The target is an Asp23/Gls24 family envelope stress response protein from Chloroflexota. The site, addressed here by a nanobody, spans helical segments and neighboring loops.

Target sequence: MSEGQRVKVPPVMVIQVEDSMDVMLARNIARRAASLLGFNTASRAQVASAVASLVGIILNAGERQVINLHGLRQGIDVGIQVVCDAPWLADASPENATVALRAKMGKIMDEISLVPTAVPHIEMVLWLTAERSKQSSPPHS

Starting nanobody: QLQLVESGGGLVQAGGSMRLSCAASRNLSFFVSGWHRQAPGKQRELVAKIVNRRIYYADSVKGRFTISRDNTKNTVYLQMNSLKVEDTAVYYCAALNIFTGITYWGQGTQVTVSS

Folding the sequences together gives this model.
Amino acid sequence: MSEGQRVKVPPVMVIQVEDSMDVMLARNIARRAASLLGFNTASRAQVASAVASLVGIILNAGERQVINLHGLRQGIDVGIQVVCDAPWLADASPENATVALRAKMGKIMDEISLVPTAVPHIEMVLWLTAERSKQSSPPHS
Amino acid sequence: QLQLVESGGGLVQAGGSMRLSCAASRNLSFFVSGWHRQAPGKQRELVAKIVNRRIYYADSVKGRFTISRDNTKNTVYLQMNSLKVEDTAVYYCAALNIFTGITYWGQGTQVTVSS
């Protein structure tokens, strides 16, 4: 099974982060991207909250950065991925930085890590599961 | 919890040099570390900050001041050269936790530059 290949899929959205006024726009873009992928209202709020936290981290570091959001497919699985360069973490242990990121946001997203590329970047993923999708069935009981 | 303890302030003649030190109670690798100053009757202003390999200086101190950080000693330094009377201020060490957004401050140290 080709489980290791992850493919970017629509929607593709970009958030410019320059100051604290960008927090609400970032939340709205995240909600819209999650909605277009079929996430329910609670899961859309989860993605928006994770993105808002990421905006806060960028601003705390004194940075201006671009957050990229896109759909993600791996085999039959679909999700949303959030990616942001984090050059301010280049000297940090990737393991320790990942622990700190998960402490901040790990109850929200399925995957959170610092990827130690030449310019390190933060990646977050939330997978679309039945519990997270829009539901048309009425509640039983 | 982060505690910051400044040292190195005092009186110096214009044109002289002085080095400030800020000892932290723990590792600073996830902090934006820096120095602020407040002159009498003025608002506190950022002088210099460092996070990882990125450094910022206020325009008024570029080329004269150098910030550095020794993570093995949990210490931030400010080397001040070519001092001017207008550099007279209380200098504060600060550290901002990048993940929580909480800023910790030292007690401040007086720097007085006499002509």

All structures and outcomes here were computed, not measured, and real binding may differ. Numbering runs sequentially along each chain and follows no antibody scheme. Each candidate carried swaps in the nanobody and was compared with the parent sequence, the best design up to that point.

The first candidate carried F30L in CDR1, where Phe30 lay against the target's Ala92, Asn96, Ala97 and Ala100. The swap was predicted to tighten binding and was kept. Leu30 touched only Ala97, while the binder's Ser29 gained contact with Ala92. The smaller side chain may have let the loop settle more comfortably.

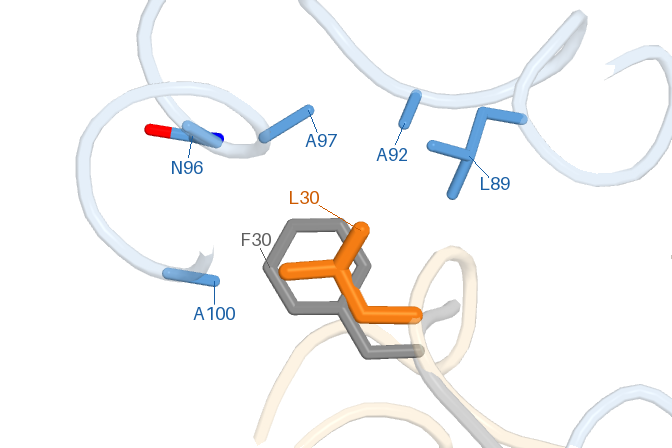
F30L near target Ala92, Asn96, Ala97 and Ala100, with the old side chain gray, the new one orange and target residues blue. The close-ups each come from a single predicted structure, whose polar contacts are dashed; the text goes by what most predictions agree on, which may be fewer bonds.

L30F/F99M reversed that swap and changed Phe99 in CDR3, which nestled among target Ile57, Leu89, Ala100 and Leu101. The pair was predicted to reduce affinity and was dropped. Phe30 regained broad contact, but Met99 missed Leu89 and Ala100. Restoring the less favored Phe30 could account for the loss, as could poorer coverage of this hydrophobic patch.

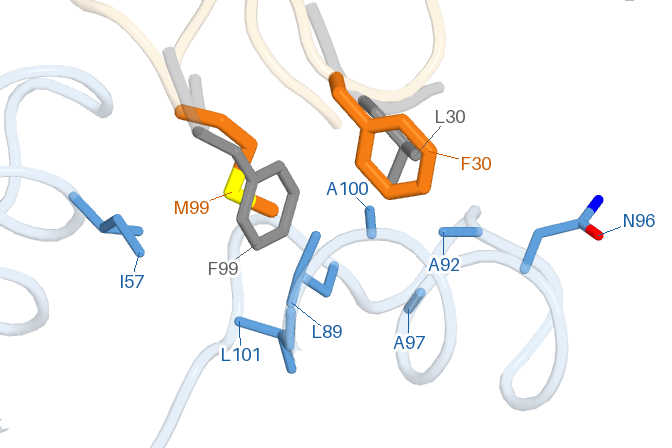
L30F/F99M among target Ile57, Leu89, Ala97, Ala100 and Leu101.

S29T/L96K altered Ser29, beside target Ala92, and Leu96 in CDR3, beside target Asn60. Scoring placed it above the parent sequence, which it replaced. Thr29 reached Asp91 as well as Ala92 and Lys96 stayed against Asn60, although the binder's Phe99 lost a backbone hydrogen bond to target Lys104. Threonine's extra methyl group or lysine's polar tip may have helped.

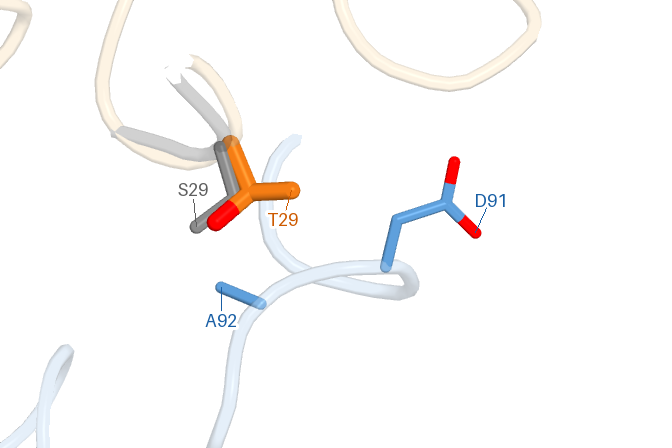
S29T beside target Asp91 and Ala92.

N52M/F99Y added a hydroxyl to Phe99 and replaced Asn52 in CDR2, which touched target Trp88 and Ala90 and hydrogen-bonded to the backbone of Pro87. Modelled binding became far weaker, and the pair was discarded. The nanobody could not be placed reliably. Losing the hydrogen bond or burying a hydroxyl in a nonpolar patch could each have been costly.

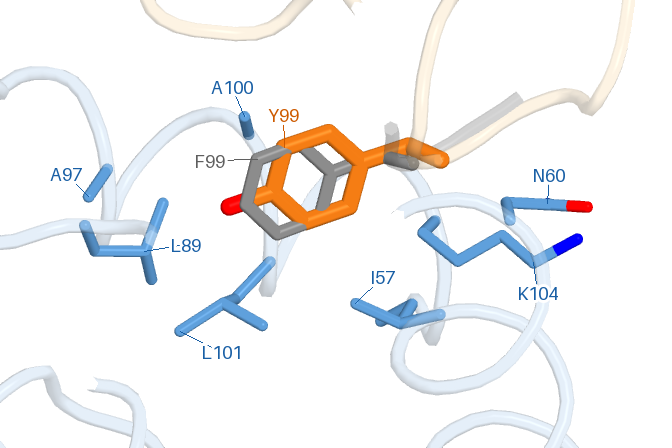
F99Y with target Ile57, Leu89, Ala100 and Leu101.

I98W/T100N changed two CDR3 residues. Ile98 rested on target Ala61 and Trp88, its backbone hydrogen-bonded to Asn60, which the binder's Thr100 only grazed. Predicted affinity fell sharply, so the parent sequence stayed. No dependable arrangement emerged. Tryptophan may have been too bulky, though neither swap was isolated.

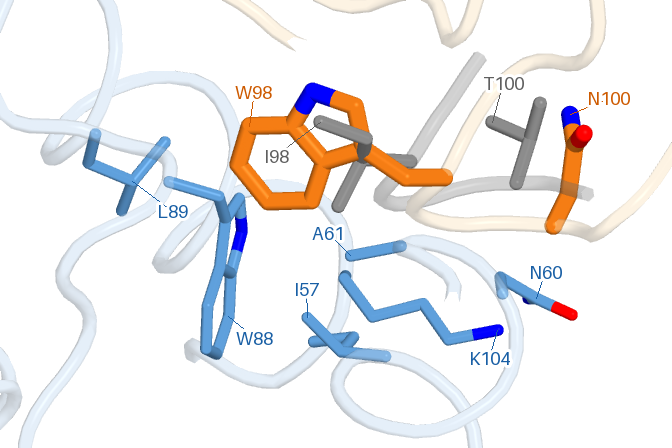
I98W/T100N near target Asn60, Ala61 and Trp88.

F99L exchanged the ring lying against target Ile57, Leu89, Ala100 and Leu101 for a branched chain. It scored below the parent sequence and was set aside. Leu99 lost contact with Leu89, though the backbone bond to Lys104 returned and the binder's Ile98 reached Ile57. Spanning the patch apparently mattered more than those gains.

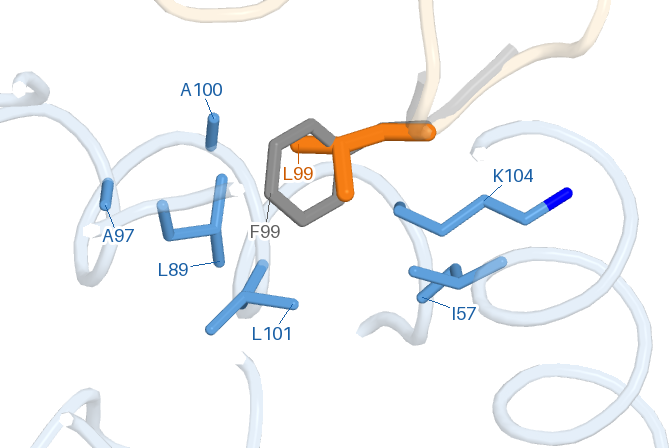
F99L among target Ile57, Leu89, Ala100, Leu101 and Lys104.

T29R/I98D put charges in place of Thr29, next to target Asp91 and Ala92, and Ile98, next to target Ala61 and Trp88. The candidate was expected to bind much less tightly and was dropped. Its placement was uncertain. Burying aspartate against nonpolar groups is a plausible cause, but arginine may have contributed.

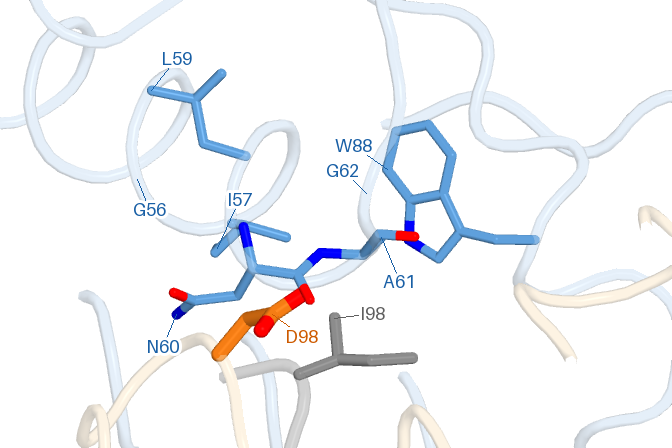
I98D laid onto the parent's pose, near target Asn60, Ala61 and Trp88.

I98N placed a neutral amide where isoleucine had met target Ala61 and Trp88. It was predicted to reduce affinity greatly, and isoleucine stayed. Asn98 kept Ala61 but lost Trp88 and the backbone bond to Asn60, while the binder's Arg54 lost its packing against target Glu63. This single swap suggested that the position needs nonpolar bulk.

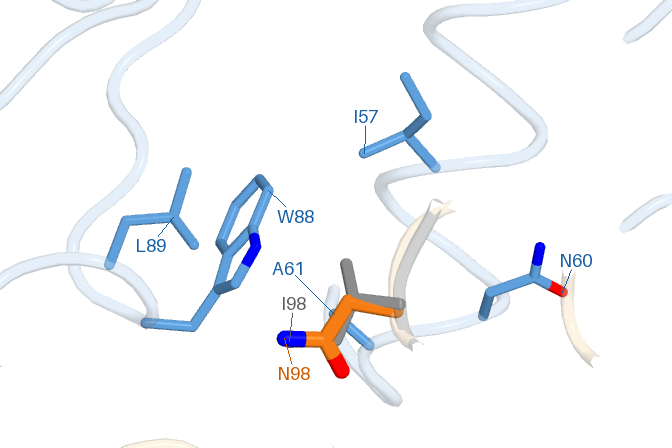
I98N with target Ile57, Asn60, Ala61 and Trp88.

L30Y/I98L enlarged Leu30, which touched target Ala97, and moved the branch point of Ile98 beside target Ala61 and Trp88. Scoring put it far below the parent sequence, and neither swap was kept. Leu98 retained isoleucine's contacts, whereas Tyr30 shifted to target Ala92. Despite gains elsewhere, Thr29 lost target Asp91 and Phe99 lost target Leu89, hinting that tyrosine had disturbed the fit.

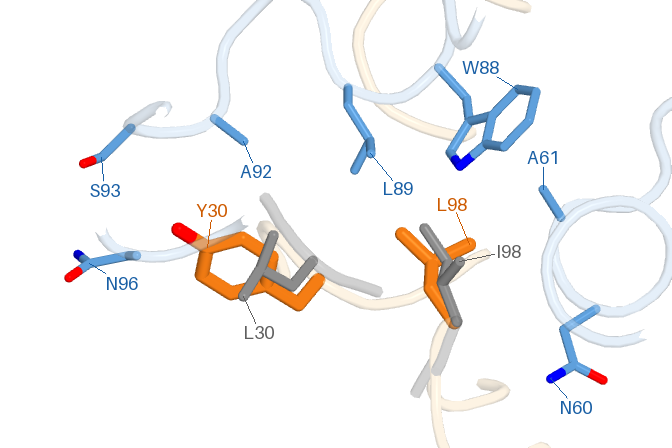
L30Y/I98L near target Asn60, Ala61, Trp88 and Ala92.

N97D introduced a negative charge at a CDR3 position that only brushed target Asn60. Predicted binding was about as tight as before, and the parent sequence was retained. Asp97 was equally peripheral, which probably explains the tolerance.

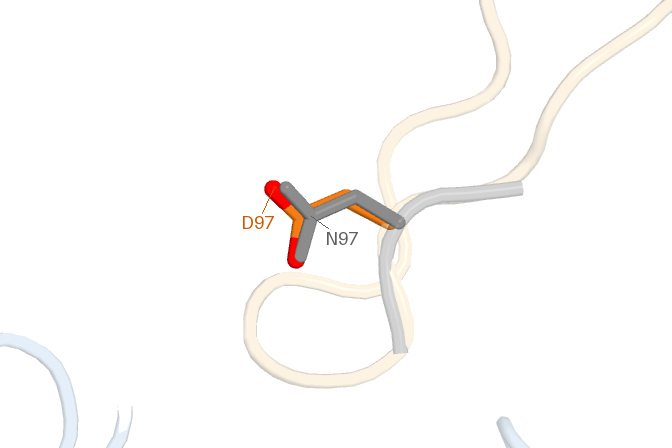
N97D, with no target residue close enough to be drawn.

V32L/R54H changed Val32 in CDR1, against target Ala61, and Arg54 in CDR2, which formed a salt bridge with target Glu63. The pair was predicted to roughly preserve affinity and was not adopted. Leu32 only skimmed Asn60, Ala61 and Gly62, while His54 lay against Glu63 and hydrogen-bonded to it. The salt bridge therefore seemed replaceable.

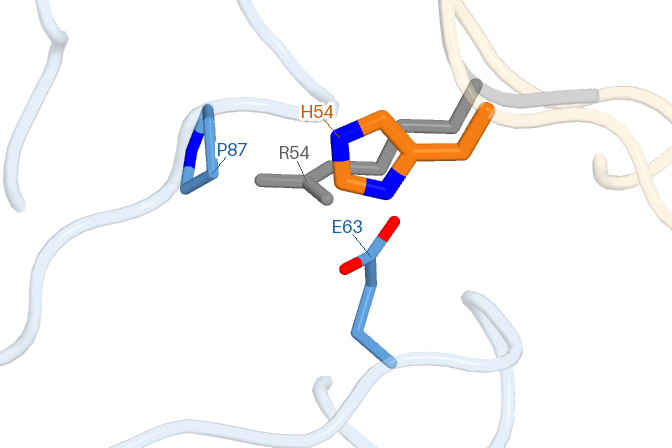
R54H beside target Glu63 and Pro87.

N52W/R54Y brought aromatic rings to CDR2, where Asn52 had engaged target Pro87, Trp88 and Ala90, and Arg54 target Glu63. It scored above the parent sequence, and both swaps were carried forward. The hydrogen bond and salt bridge disappeared, but Trp52 covered Pro87, Trp88 and Ala90, and Tyr54 lay against Glu63 and Pro87. Broad packing over these loops probably outweighed the exposed polar bonds, though each ring's share remained unknown.

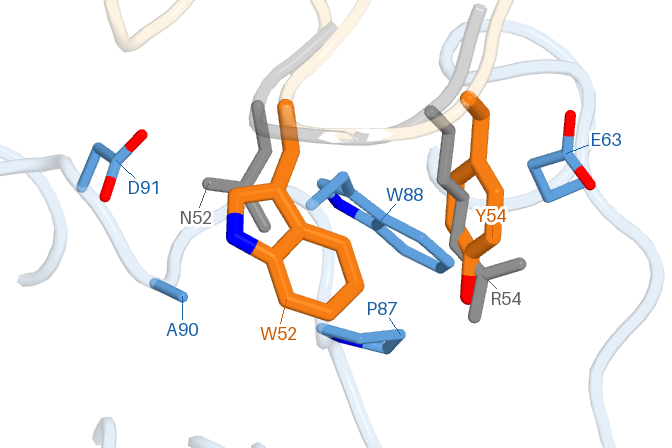
N52W/R54Y with target Glu63, Pro87, Trp88 and Ala90.

L30V/W52R shortened Leu30, beside target Ala97, and replaced the tryptophan covering target Pro87, Trp88 and Ala90. Computed binding weakened greatly, and the candidate was rejected. No trustworthy complex was obtained. Arginine may have been a poor substitute for the ring, or valine too short to reach its partner.

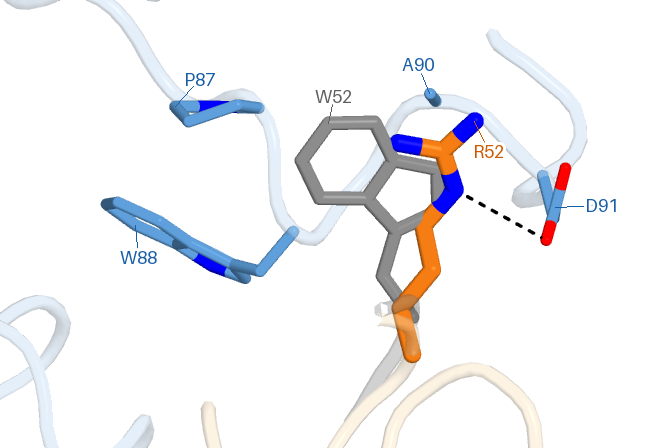
W52R near target Pro87, Trp88, Ala90 and Asp91.

F99A cut the side chain spanning target Ile57, Leu89, Ala100 and Leu101 down to a methyl group. It was predicted to reduce affinity severely, so phenylalanine remained. The binding geometry was unresolved, but alanine presumably left the patch largely unfilled, extending the trend seen with leucine.

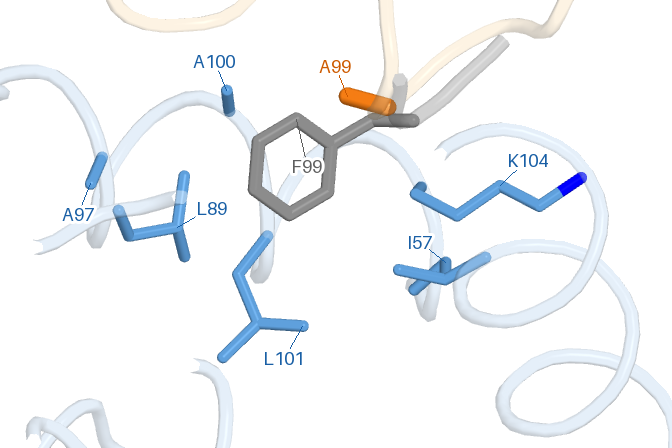
F99A laid onto the parent's pose, among target Ile57, Leu89, Ala100 and Leu101.

V51Y enlarged a CDR2 valine that leaned on target Trp88. Scoring placed it far below the parent sequence, and valine stayed. Tyr51 added contact with Ala61 and a hydrogen bond to the Trp88 backbone. However, the binder's Leu30, Trp52 and Tyr54 lost target Ala97, Ala90 and Pro87, respectively. The ring seemingly made its gains by displacing other residues.

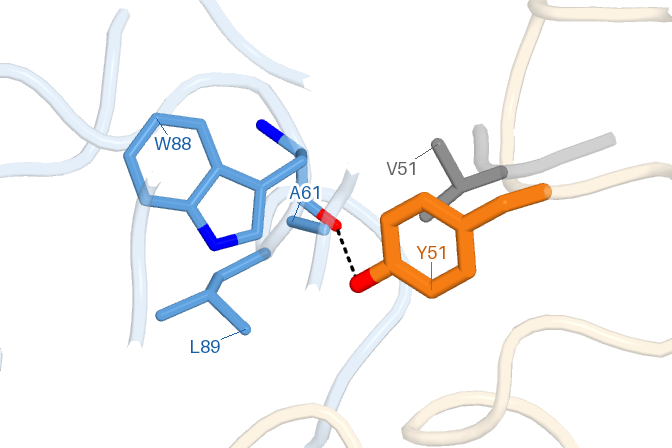
V51Y beside target Ala61, Trp88 and Leu89.

G101Q gave a side chain to a CDR3 glycine that scarcely met target Asn60. The nanobody was expected to bind far less tightly, and the swap was dropped. With no reliable placement, contacts offered no explanation. Glycine may permit a loop shape that glutamine cannot easily adopt.

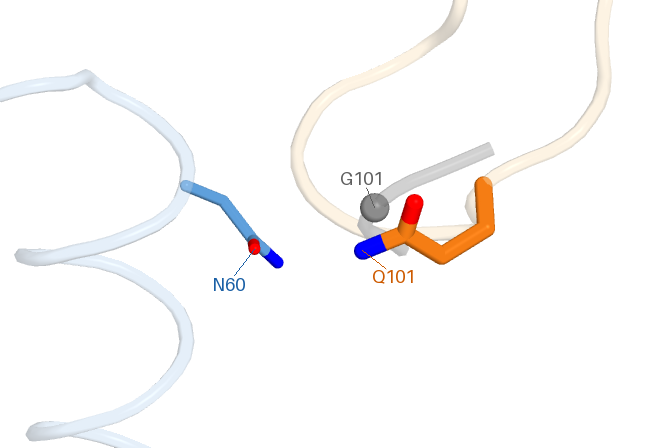
G101Q near target Asn60.

T29F/F99W enlarged both Thr29, against target Asp91 and Ala92, and Phe99, in the hydrophobic patch. Predicted affinity dropped steeply, leaving the parent sequence in place. No convincing complex formed in the model, and either ring could have crowded the interface.

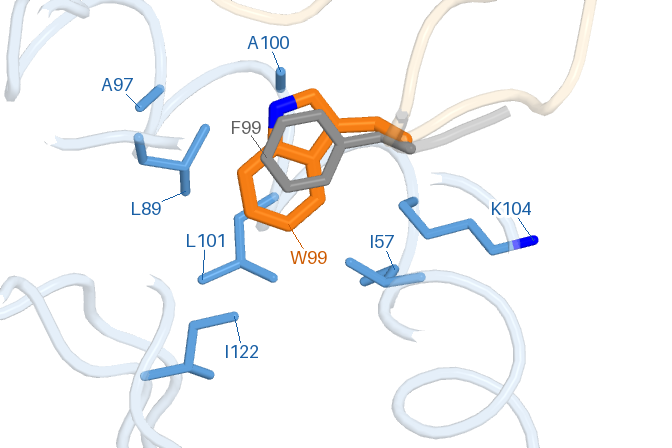
F99W laid onto the parent's pose, among target Ile57, Leu89, Ala100 and Leu101.

L30Y, this time alone, replaced the leucine touching target Ala97. It scored far below the parent sequence and was not kept. Tyr30 contacted Leu89, Ala92, Asn96 and Ala97 and hydrogen-bonded to the Ala97 backbone, but the binder's Thr29 again lost target Asp91. As with phenylalanine, wider contact did not help, perhaps because a ring here strains the fit of CDR1.

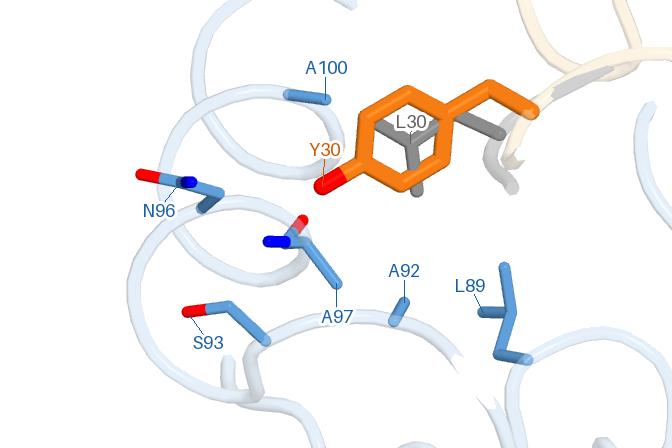
L30Y among target Leu89, Ala92, Asn96 and Ala97.

The best design overall carried S29T/F30L/N52W/R54Y/L96K. It ranked far above the starting nanobody, and its interface was predicted with confidence.

Final sequence: QLQLVESGGGLVQAGGSMRLSCAASRNLTLFVSGWHRQAPGKQRELVAKIVWRYIYYADSVKGRFTISRDNTKNTVYLQMNSLKVEDTAVYYCAAKNIFTGITYWGQGTQVTVSS

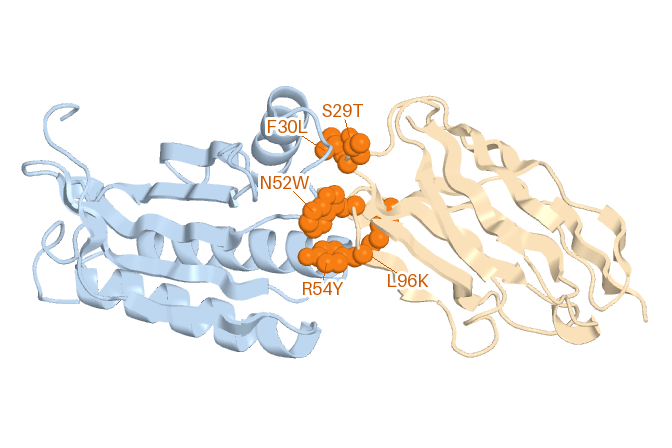
The final complex, with the target pale blue, the nanobody pale orange and the side chains that differ from the start as orange spheres.

For this target, the predictions favor a well-fitted hydrophobic center in CDR3. Phe99 spans target Ile57, Leu89, Ala100 and Leu101, while Ile98 meets target Ala61 and Trp88 and bonds through its backbone to Asn60. In CDR2, they favor a compact Val51 against target Trp88, with the aromatic pair Trp52 and Tyr54 around target Pro87. In CDR1, leucine is preferred to phenylalanine or tyrosine at position 30, and Val32 supplies a seemingly less critical contact with target Ala61. Thr29, beside target Asp91 and Ala92, and Lys96, beside target Asn60, are supported only as a pair.

The predictions argue against shrinking the binder's Phe99, making position 98 polar, putting bulky rings at 30 or 51, or replacing Gly101 with glutamine. An added contact or hydrogen bond appears to be worth little if it disturbs the fit elsewhere.